# Side-chain replacements in a minibinder for a bacterial acyltransferase

Target, a bacterial acyltransferase or one domain of it: MKCATGGGRRAGKDVYKTIHIKEKCWIGAEVLILPGVTIGKGCVVAAGAIVTTDVEENTMVAGVPARIIKRLPVL

Starting binder, 94 residues: SDYRIDEVAEEYLKLGFSKEDAREVLELARDAGLEPVSVGRFRSSSQDGVLFVFRDPRLPKDEYLVIAFPEPKVTEEAVRRAVERLVRVLRALQ

Backbone model:
């Protein structure tokens, strides 16, 4: 998944590089992602989850704080 | 006034916020010690959503806090609740 900001030209591409949500993720509503956290490729983050630590690729997490629910197939 | 806040407010306006509502959300975050950074969009095969991006100035550069919504229609109230929740979480971690 690629993220795009609506910021001015000075804030454009550099912000995308620093947001650590990798491609092919599905992100639920009101998910909070704390500083320094990377969400790996192909993850599912359930609605309302608070992600406090890195999420390994192809993993479903949920809850407060987010915990691994299950591993997902590689796509 | 703070032109950085005005720049980020413009991004909120593009989502349909009134100028007043955008400023209230942004000032709420700033009063809690967070710097509003931008609004992002993310798209996948199943989602067309928005990201509200903040920075804690006490943390290293390039470490951001993100509130994500899976659709672009987001009310001011929903964002305000999410910011308040973020602030409470950050306080509990300290």
């Amino acid at each position: 998944m690629k993220c795009a900001t609506g910021g001015g030209r000075r804030a454009g591409k550099d912000v995308y590089k620093t947001i650590h949500i990798k491609e092919k993720c599905w992100i639920g509503a009101e998910v909070l992602i704390l500083p320094g956290v990377t969400i790996g490729k192909g993850c599912v983050v359930a609605a309302g989850a608070i992600v406090t630590t890195d999420v390994e690729e192809n993993t479903m997490v949920a809850g407060v704080p987010a915990r691994i629910i299950k591993r997902l197939p590689v796509l | 006034s703070d032109y950085r806040i005005d720049e980020v407010a413009e991004e909120y306006l593009k989502l349909g916020f009134s100028k007043e509502d955008a400023r209230e959300v942004l000032e709420l975050a700033r009063d809690a010690g967070l710097e509003p950074v931008s609004v992002g969009r993310f798209r996948s095969s199943s989602q067309d959503g928005v990201l509200f991006v903040f920075r804690d100035p006490r943390l290293p550069k390039d470490e951001y806090l993100v509130i994500a919504f899976p659709e672009p229609k987001v009310t001011e109230e929903a964002v305000r609740r999410a910011v308040e929740r973020l602030v409470r979480v950050l306080r509990a971690l300290q």

The site centres on a target strand, E30 to I33, with loops on either side and the neighbouring G48 and I50. The starting binder pairs its third strand with this one and lays its third helix alongside, while its first strand meets the target's N-terminus. Nothing here has been tested at the bench: structures and effects on binding all come from computation. Each variant is built on, and compared with, the best design so far, called the template.

## E11->L/Q47->E

Predicted binding strength for the E11->L/Q47->E variant is far lower than for the template. In the template, binder E11 in the first helix hydrogen bonds to the backbone of target G7, and loop residue Q47 does the same at target I27 while resting on W26. Leucine cannot make such a bond, and glutamate lacks glutamine's amide donor. The variant has no reliable docked arrangement, and either replacement could be responsible.

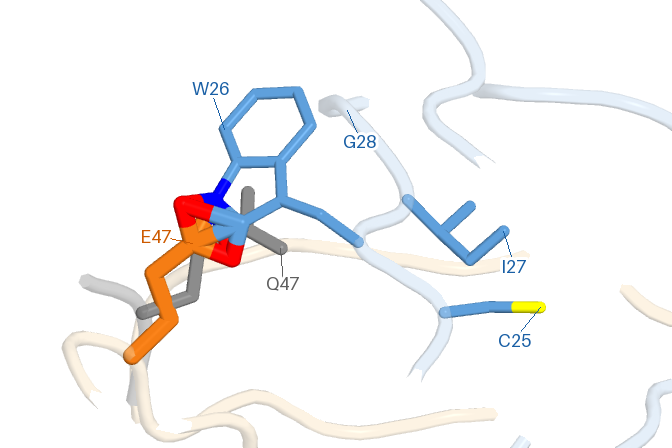
Q47->E beside target C25, W26, I27 and G28, with the old side chain gray, the new one orange and target residues blue. Each close-up shows one of several predicted models, with close polar atoms joined by dashes; the text goes by what most predictions agree on, which may be fewer bonds.

## D21->K/S38->A/V39->I

Against the template, D21->K/S38->A/V39->I is predicted to tie on binding. Binder position 21, in the second helix, makes no lasting target contact with either charge. On the first strand, A38 gives up the serine's contact with target T5, and I39 only grazes T5 and G6, losing the backbone hydrogen bond to G6. These N-terminal contacts appear dispensable, and the template stays.

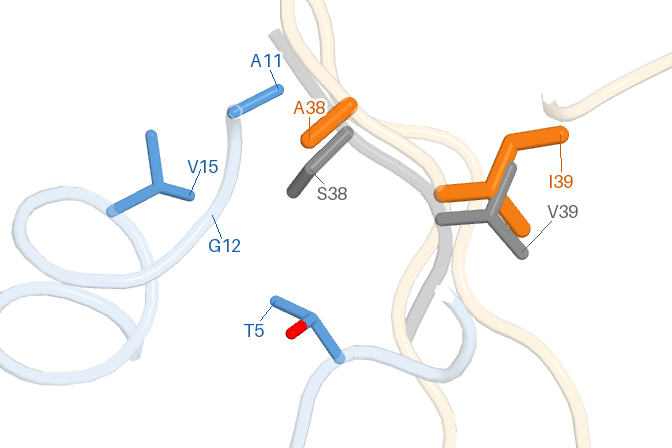
V39->I and S38->A with target T5, A11, G12 and V15.

## A68->Y

The A68->Y variant is expected to associate with the target about as readily as the template. Binder position 68, on the third strand, keeps its backbone hydrogen bonds to target E30 and V31, and the new ring reaches I27. Other contacts reshuffle, including the loss of binder V66's packing on target I33. Gains and losses may cancel, and alanine is retained.

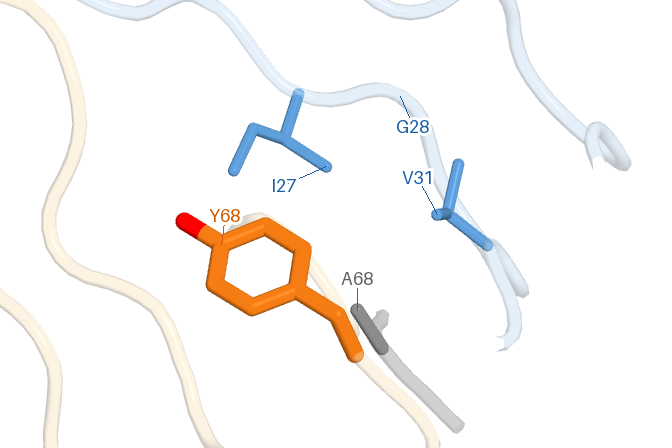
A68->Y with target I27, G28 and V31.

## V66->G

Introduce V66->G and the prediction is an improvement in binding. Binder V66, on the third strand, both packs against target I33 and pairs with its backbone. Glycine keeps only the pairing, and the binder shifts: its Y64 gains a hydrogen bond involving the backbone at target T18, and its L65 reaches L34. Removing a branched side chain plausibly lets the strands settle together more comfortably. This variant becomes the template.

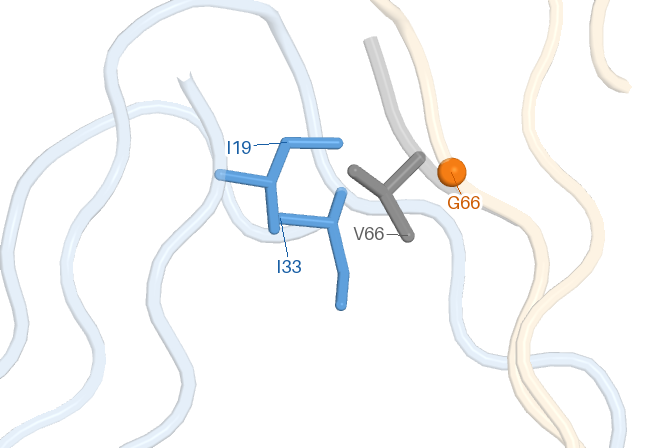
V66->G with target I19 and I33.

## E63->A/L65->F

Computed binding strength for E63->A/L65->F is higher than for the template. Binder loop position 63 still touches target P35, and strand position 65 still covers L34 and P35, now with an aromatic ring that may suit this nonpolar patch better. The pose moves again, bringing binder F42 onto target I21 and V89 onto L32, while Q47 leaves I27 and I67 leaves L32. Neither replacement can take the credit alone, and both are carried forward.

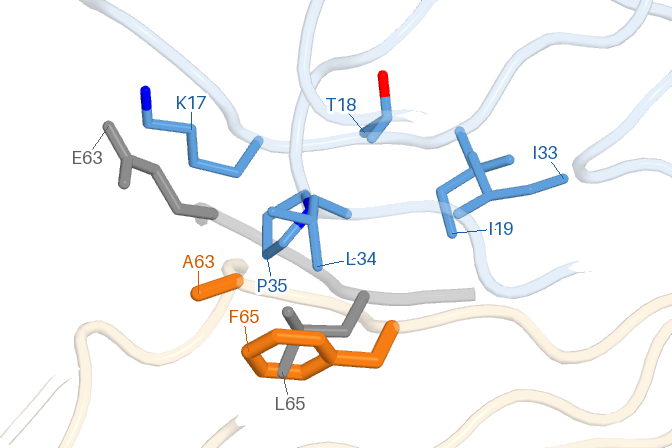
L65->F and E63->A with target K17, T18, I19, I33, L34 and P35.

## F69->G/R81->L

Against the template, F69->G/R81->L loses heavily in predicted binding. Binder F69, on the third strand, lies against target A29 and E30, and R81, on the third helix, forms a salt bridge with E30. The replacements remove both a ring and a positive charge from around the same glutamate. That may explain why no dependable complex emerges, though their separate costs are unknown.

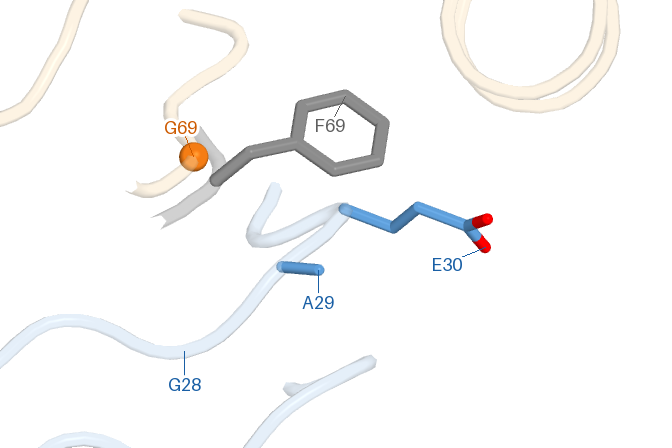
F69->G with target G28, A29 and E30.

## A68->Y/R85->N/L86->Q

The A68->Y/R85->N/L86->Q variant is modelled to associate far less readily than the template, and its placement is uncertain. In the template's third helix, R85 hydrogen bonds to the backbone of target E30 and G48 and leans on I50, while L86 packs on L32. Asparagine is probably too short for that reach, and glutamine brings a polar group to a hydrophobic contact. Y68 was tolerated on the starting binder but could contribute here.

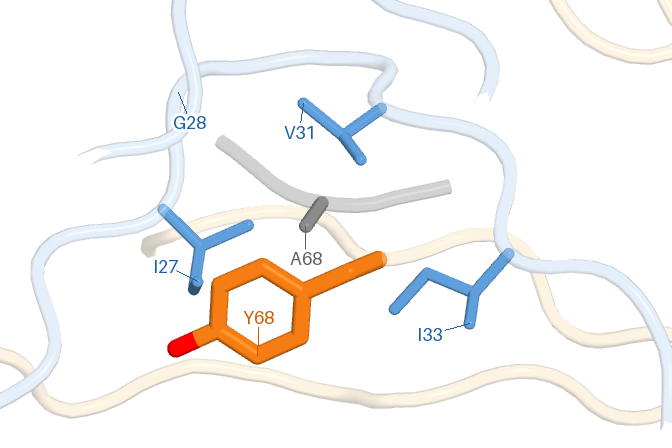
A68->Y with target I27, G28, V31 and I33.

## R41->I

Introduce R41->I and the result is a decline in predicted binding. Binder R41, on the first strand, has no persistent target contact in this template, and isoleucine merely brushes target C3 and Y16. Binder Q47 regains target I27, and L51 picks up Y16. The contacts do not explain the decline, and arginine stays.

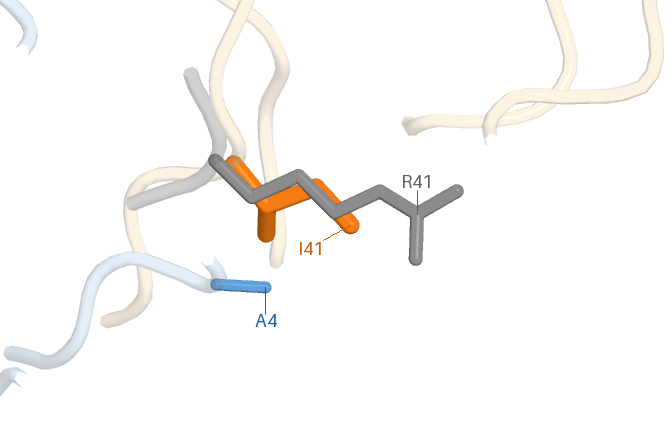
R41->I near target A4, with the old binder laid onto the new pose.

## A68->Y

Predicted binding strength for A68->Y is lower than for the current template. The tyrosine again reaches target I27 and preserves the strand pairing, but the pose shifts, and binder F42 loses I27 while F69 loses A29. The same replacement was neutral before positions 63, 65 and 66 changed, so the present fit may leave less room for a ring.

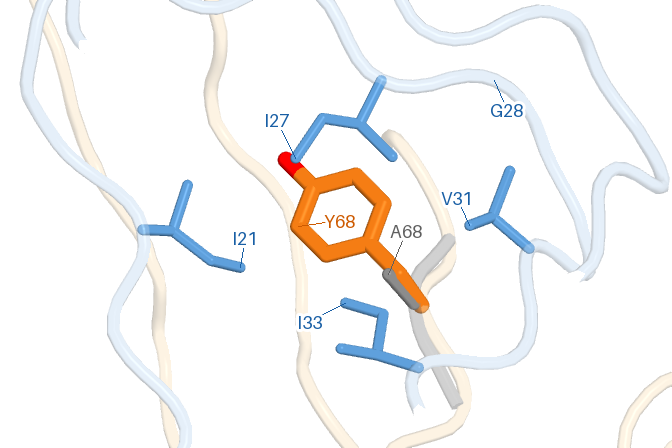
A68->Y with target I21, I27, G28, V31 and I33.

## D62->G

Against the template, D62->G is expected to tie on binding. Binder D62, in the loop before the third strand, rests against target K17, which glycine hardly reaches. Binder Q47 meanwhile recovers its contacts with target I27. The aspartate seems to add little despite lying next to a lysine, and the template is unchanged.

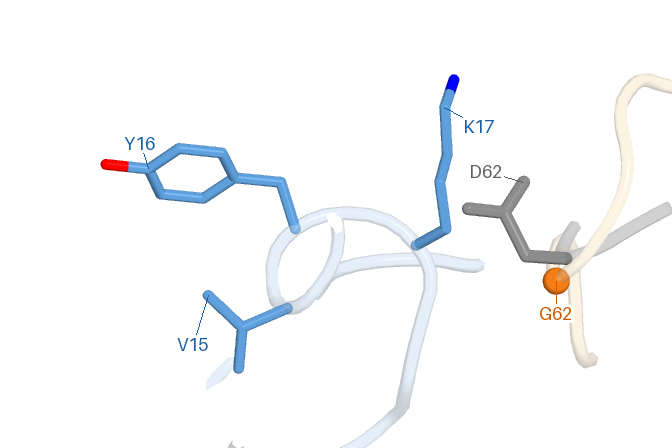
D62->G with target V15, Y16 and K17.

## F69->K/V89->T

The F69->K/V89->T variant is predicted to associate much less readily than the template, with no well-defined binding mode. Lysine at binder position 69 could in principle pair with target E30, but it lacks the flat surface that phenylalanine lays on A29 and E30. In the third helix, threonine puts a hydroxyl where binder V89 meets target L32. Lost nonpolar packing at either place could account for the result.

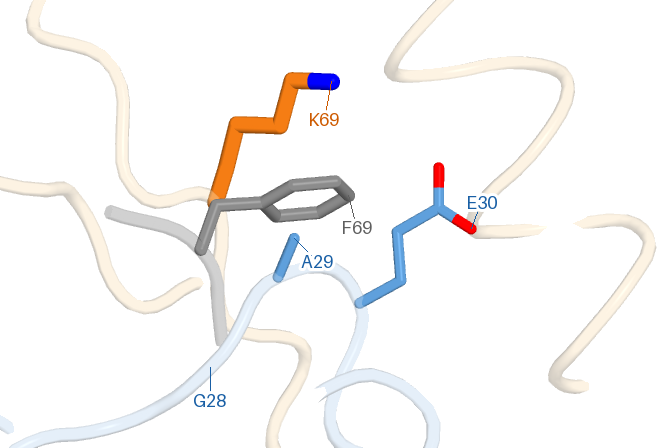
F69->K with target G28, A29 and E30.

## F65->V/L86->P

Introduce F65->V/L86->P and computed binding falls sharply, leaving no trustworthy complex. Valine offers much less surface than binder F65 for covering target L34 and P35. Proline replaces binder L86, which contacts target L32, and having no backbone NH it is likely to distort the third helix. The damage could therefore lie in the fold, the interface or both.

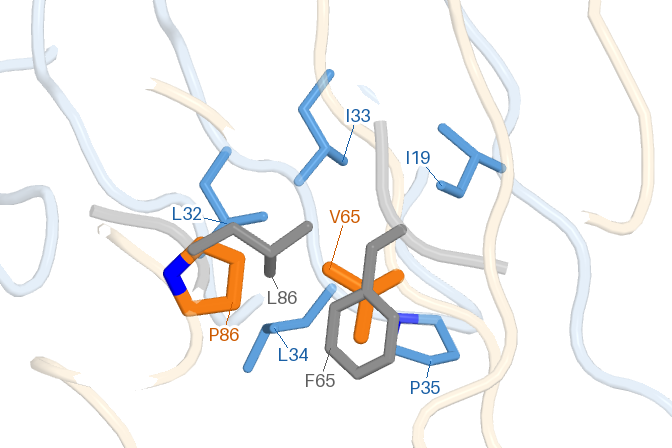
F65->V and L86->P with target I19, L32, I33, L34 and P35.

## A63->Q/F69->V/V89->F

Modelled binding strength for A63->Q/F69->V/V89->F is far below the template's. Binder Q63 keeps the contact with target P35, and F89 extends from L32 onto L34 and I50, but V69 no longer holds A29 or E30. Every variant lacking F69 has fared badly, which suggests its ring matters, although each has carried other replacements. The bulkier F89 may also crowd the interface.

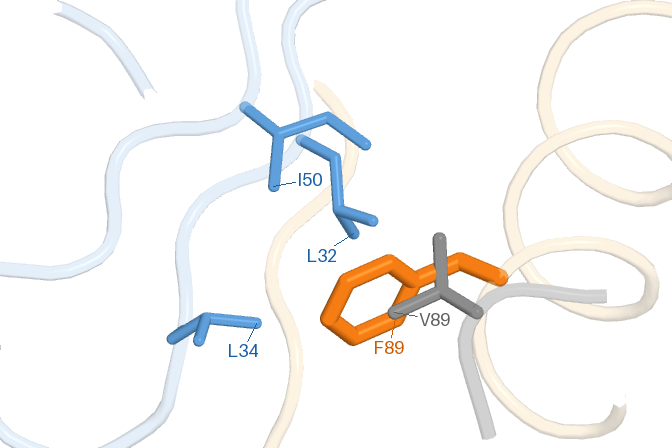
V89->F with target L32, L34 and I50.

## S45->F/D62->F/A63->Y

Against the template, S45->F/D62->F/A63->Y loses by a wide margin in predicted binding. All three are binder loop positions. F45 trades a backbone hydrogen bond with target C25 for packing on K24 and L75. F62 lies on target D14 and Y16 and pairs with the K17 backbone, while Y63 stays on P35. Binder F69 slips off target A29, so the added rings may gain peripheral contact at the expense of the central fit.

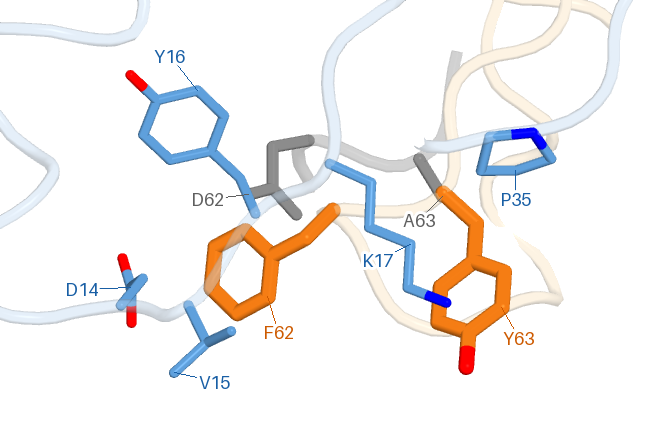
D62->F and A63->Y with target D14, V15, Y16, K17 and P35.

## F65->L/A68->E/A78->I

The F65->L/A68->E/A78->I variant is expected to associate far less readily than the template, and cannot be placed with confidence. Binder position 65 returns to leucine, which earlier templates accommodated. E68 would put a charge near hydrophobic target I27 and V31, and I78 enlarges a helix residue that only skims target E30. Burying the glutamate is a plausible cost, but it is not tested alone.

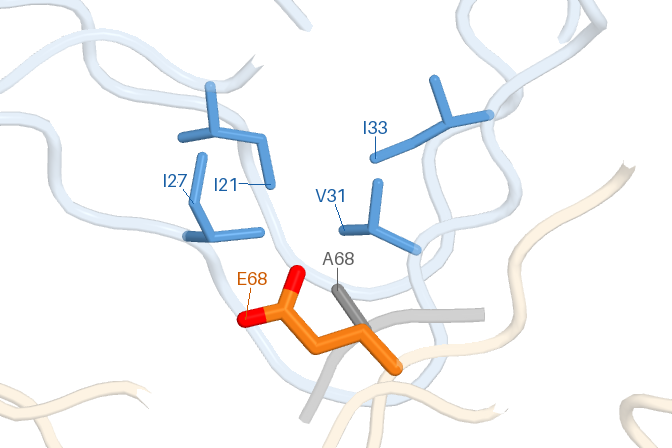
A68->E with target I21, I27, V31 and I33, the variant laid onto the earlier design's pose.

## R85->K

Introduce R85->K and the prediction is a large decline in binding. Lysine at this binder helix position keeps the charge, the hydrogen bonds to the backbone of target E30 and G48, and the contact with I50. Only its packing on G48 disappears, which seems little for so large an effect. Arginine's flat guanidinium group, with its several donors, may fit these backbone carbonyls in a way a single amine cannot.

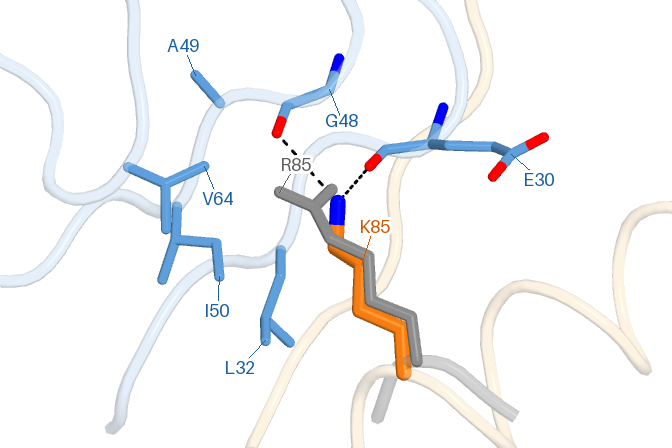
R85->K with target E30, L32, G48, A49, I50 and V64.

## D62->G/A63->E/Y64->V

Predicted binding strength for D62->G/A63->E/Y64->V is higher than for the template. Binder G62 now makes a backbone hydrogen bond with target K17, and the restored E63 forms a salt bridge with that lysine while still touching P35. V64 packs on target I19, where tyrosine only skirted several residues. Since D62->G alone was neutral, the gain probably needs one or both of its neighbours, perhaps because a slimmer loop lies closer to the target. All three enter the template.

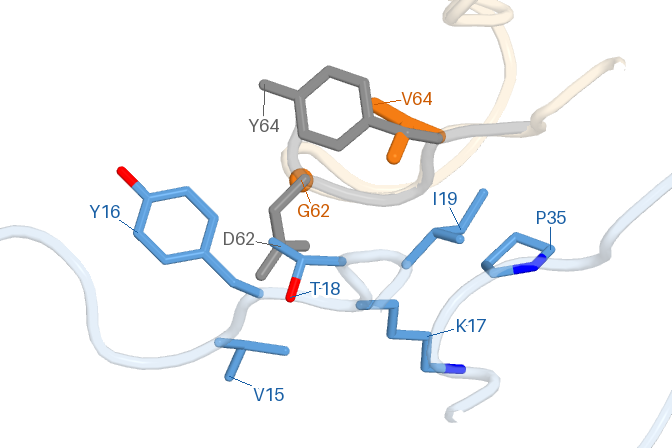
Y64->V and D62->G with target V15, Y16, K17, T18, I19 and P35.

## Q47->R/P70->D

Against the template, Q47->R/P70->D is a heavy loser in predicted binding. Binder R47 fails to keep glutamine's contact with target W26. At the end of the third strand, D70 leaves target G28 and A29, where proline packs, and sets a charged side chain against I27. Either change could loosen this end of the interface, and new contacts with target A4, G6 and C25 do not compensate. The template stands.

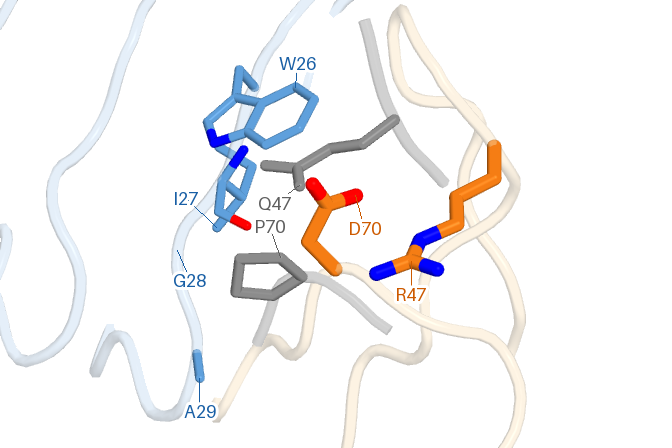
P70->D and Q47->R with target W26, I27, G28 and A29.

## The best design and what the target favors

The best design is the starting binder with D62->G/Y64->V/L65->F/V66->G, position 63 having returned to glutamate. Its interface is modelled with confidence, and its predicted binding is far stronger than at the start.

Best design: SDYRIDEVAEEYLKLGFSKEDAREVLELARDAGLEPVSVGRFRSSSQDGVLFVFRDPRLPKGEVFGIAFPEPKVTEEAVRRAVERLVRVLRALQ

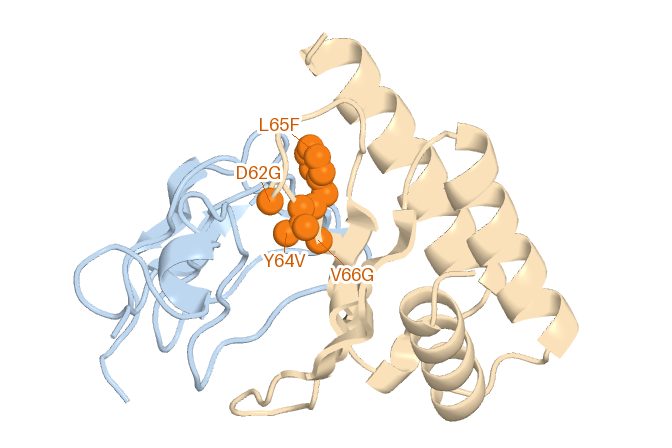
The whole final complex, with the target pale blue, the binder pale orange and side chains that differ from the start as orange spheres.

The predictions favor a binder strand paired with target E30, V31 and I33 through small residues, glycine at binder position 66 and alanine at 68. Around these they favor nonpolar rings: F65 on target L34 and P35, F69 on A29 and E30, and P70 on G28 and A29. In the preceding loop, compact G62 and V64 flank an acidic E63, together engaging target K17 and I19.

On the binder's third helix, the clearest preference is for arginine at 85, reaching the backbone of target E30 and G48, where even lysine falls well short. The best design also keeps R81 paired with target E30, hydrophobic L86 and V89 near L32, F42 on I21 and I27, and Q47 on W26, though none of these is tested alone.

The predictions argue against bulk at binder positions 66 and 68. Less certainly, because the replacements come in groups, they disfavor losing the ring at 69, charges at 47, 68 or 70, polar residues or proline facing target L32, and aromatic residues added to the loops simply to enlarge the contact surface.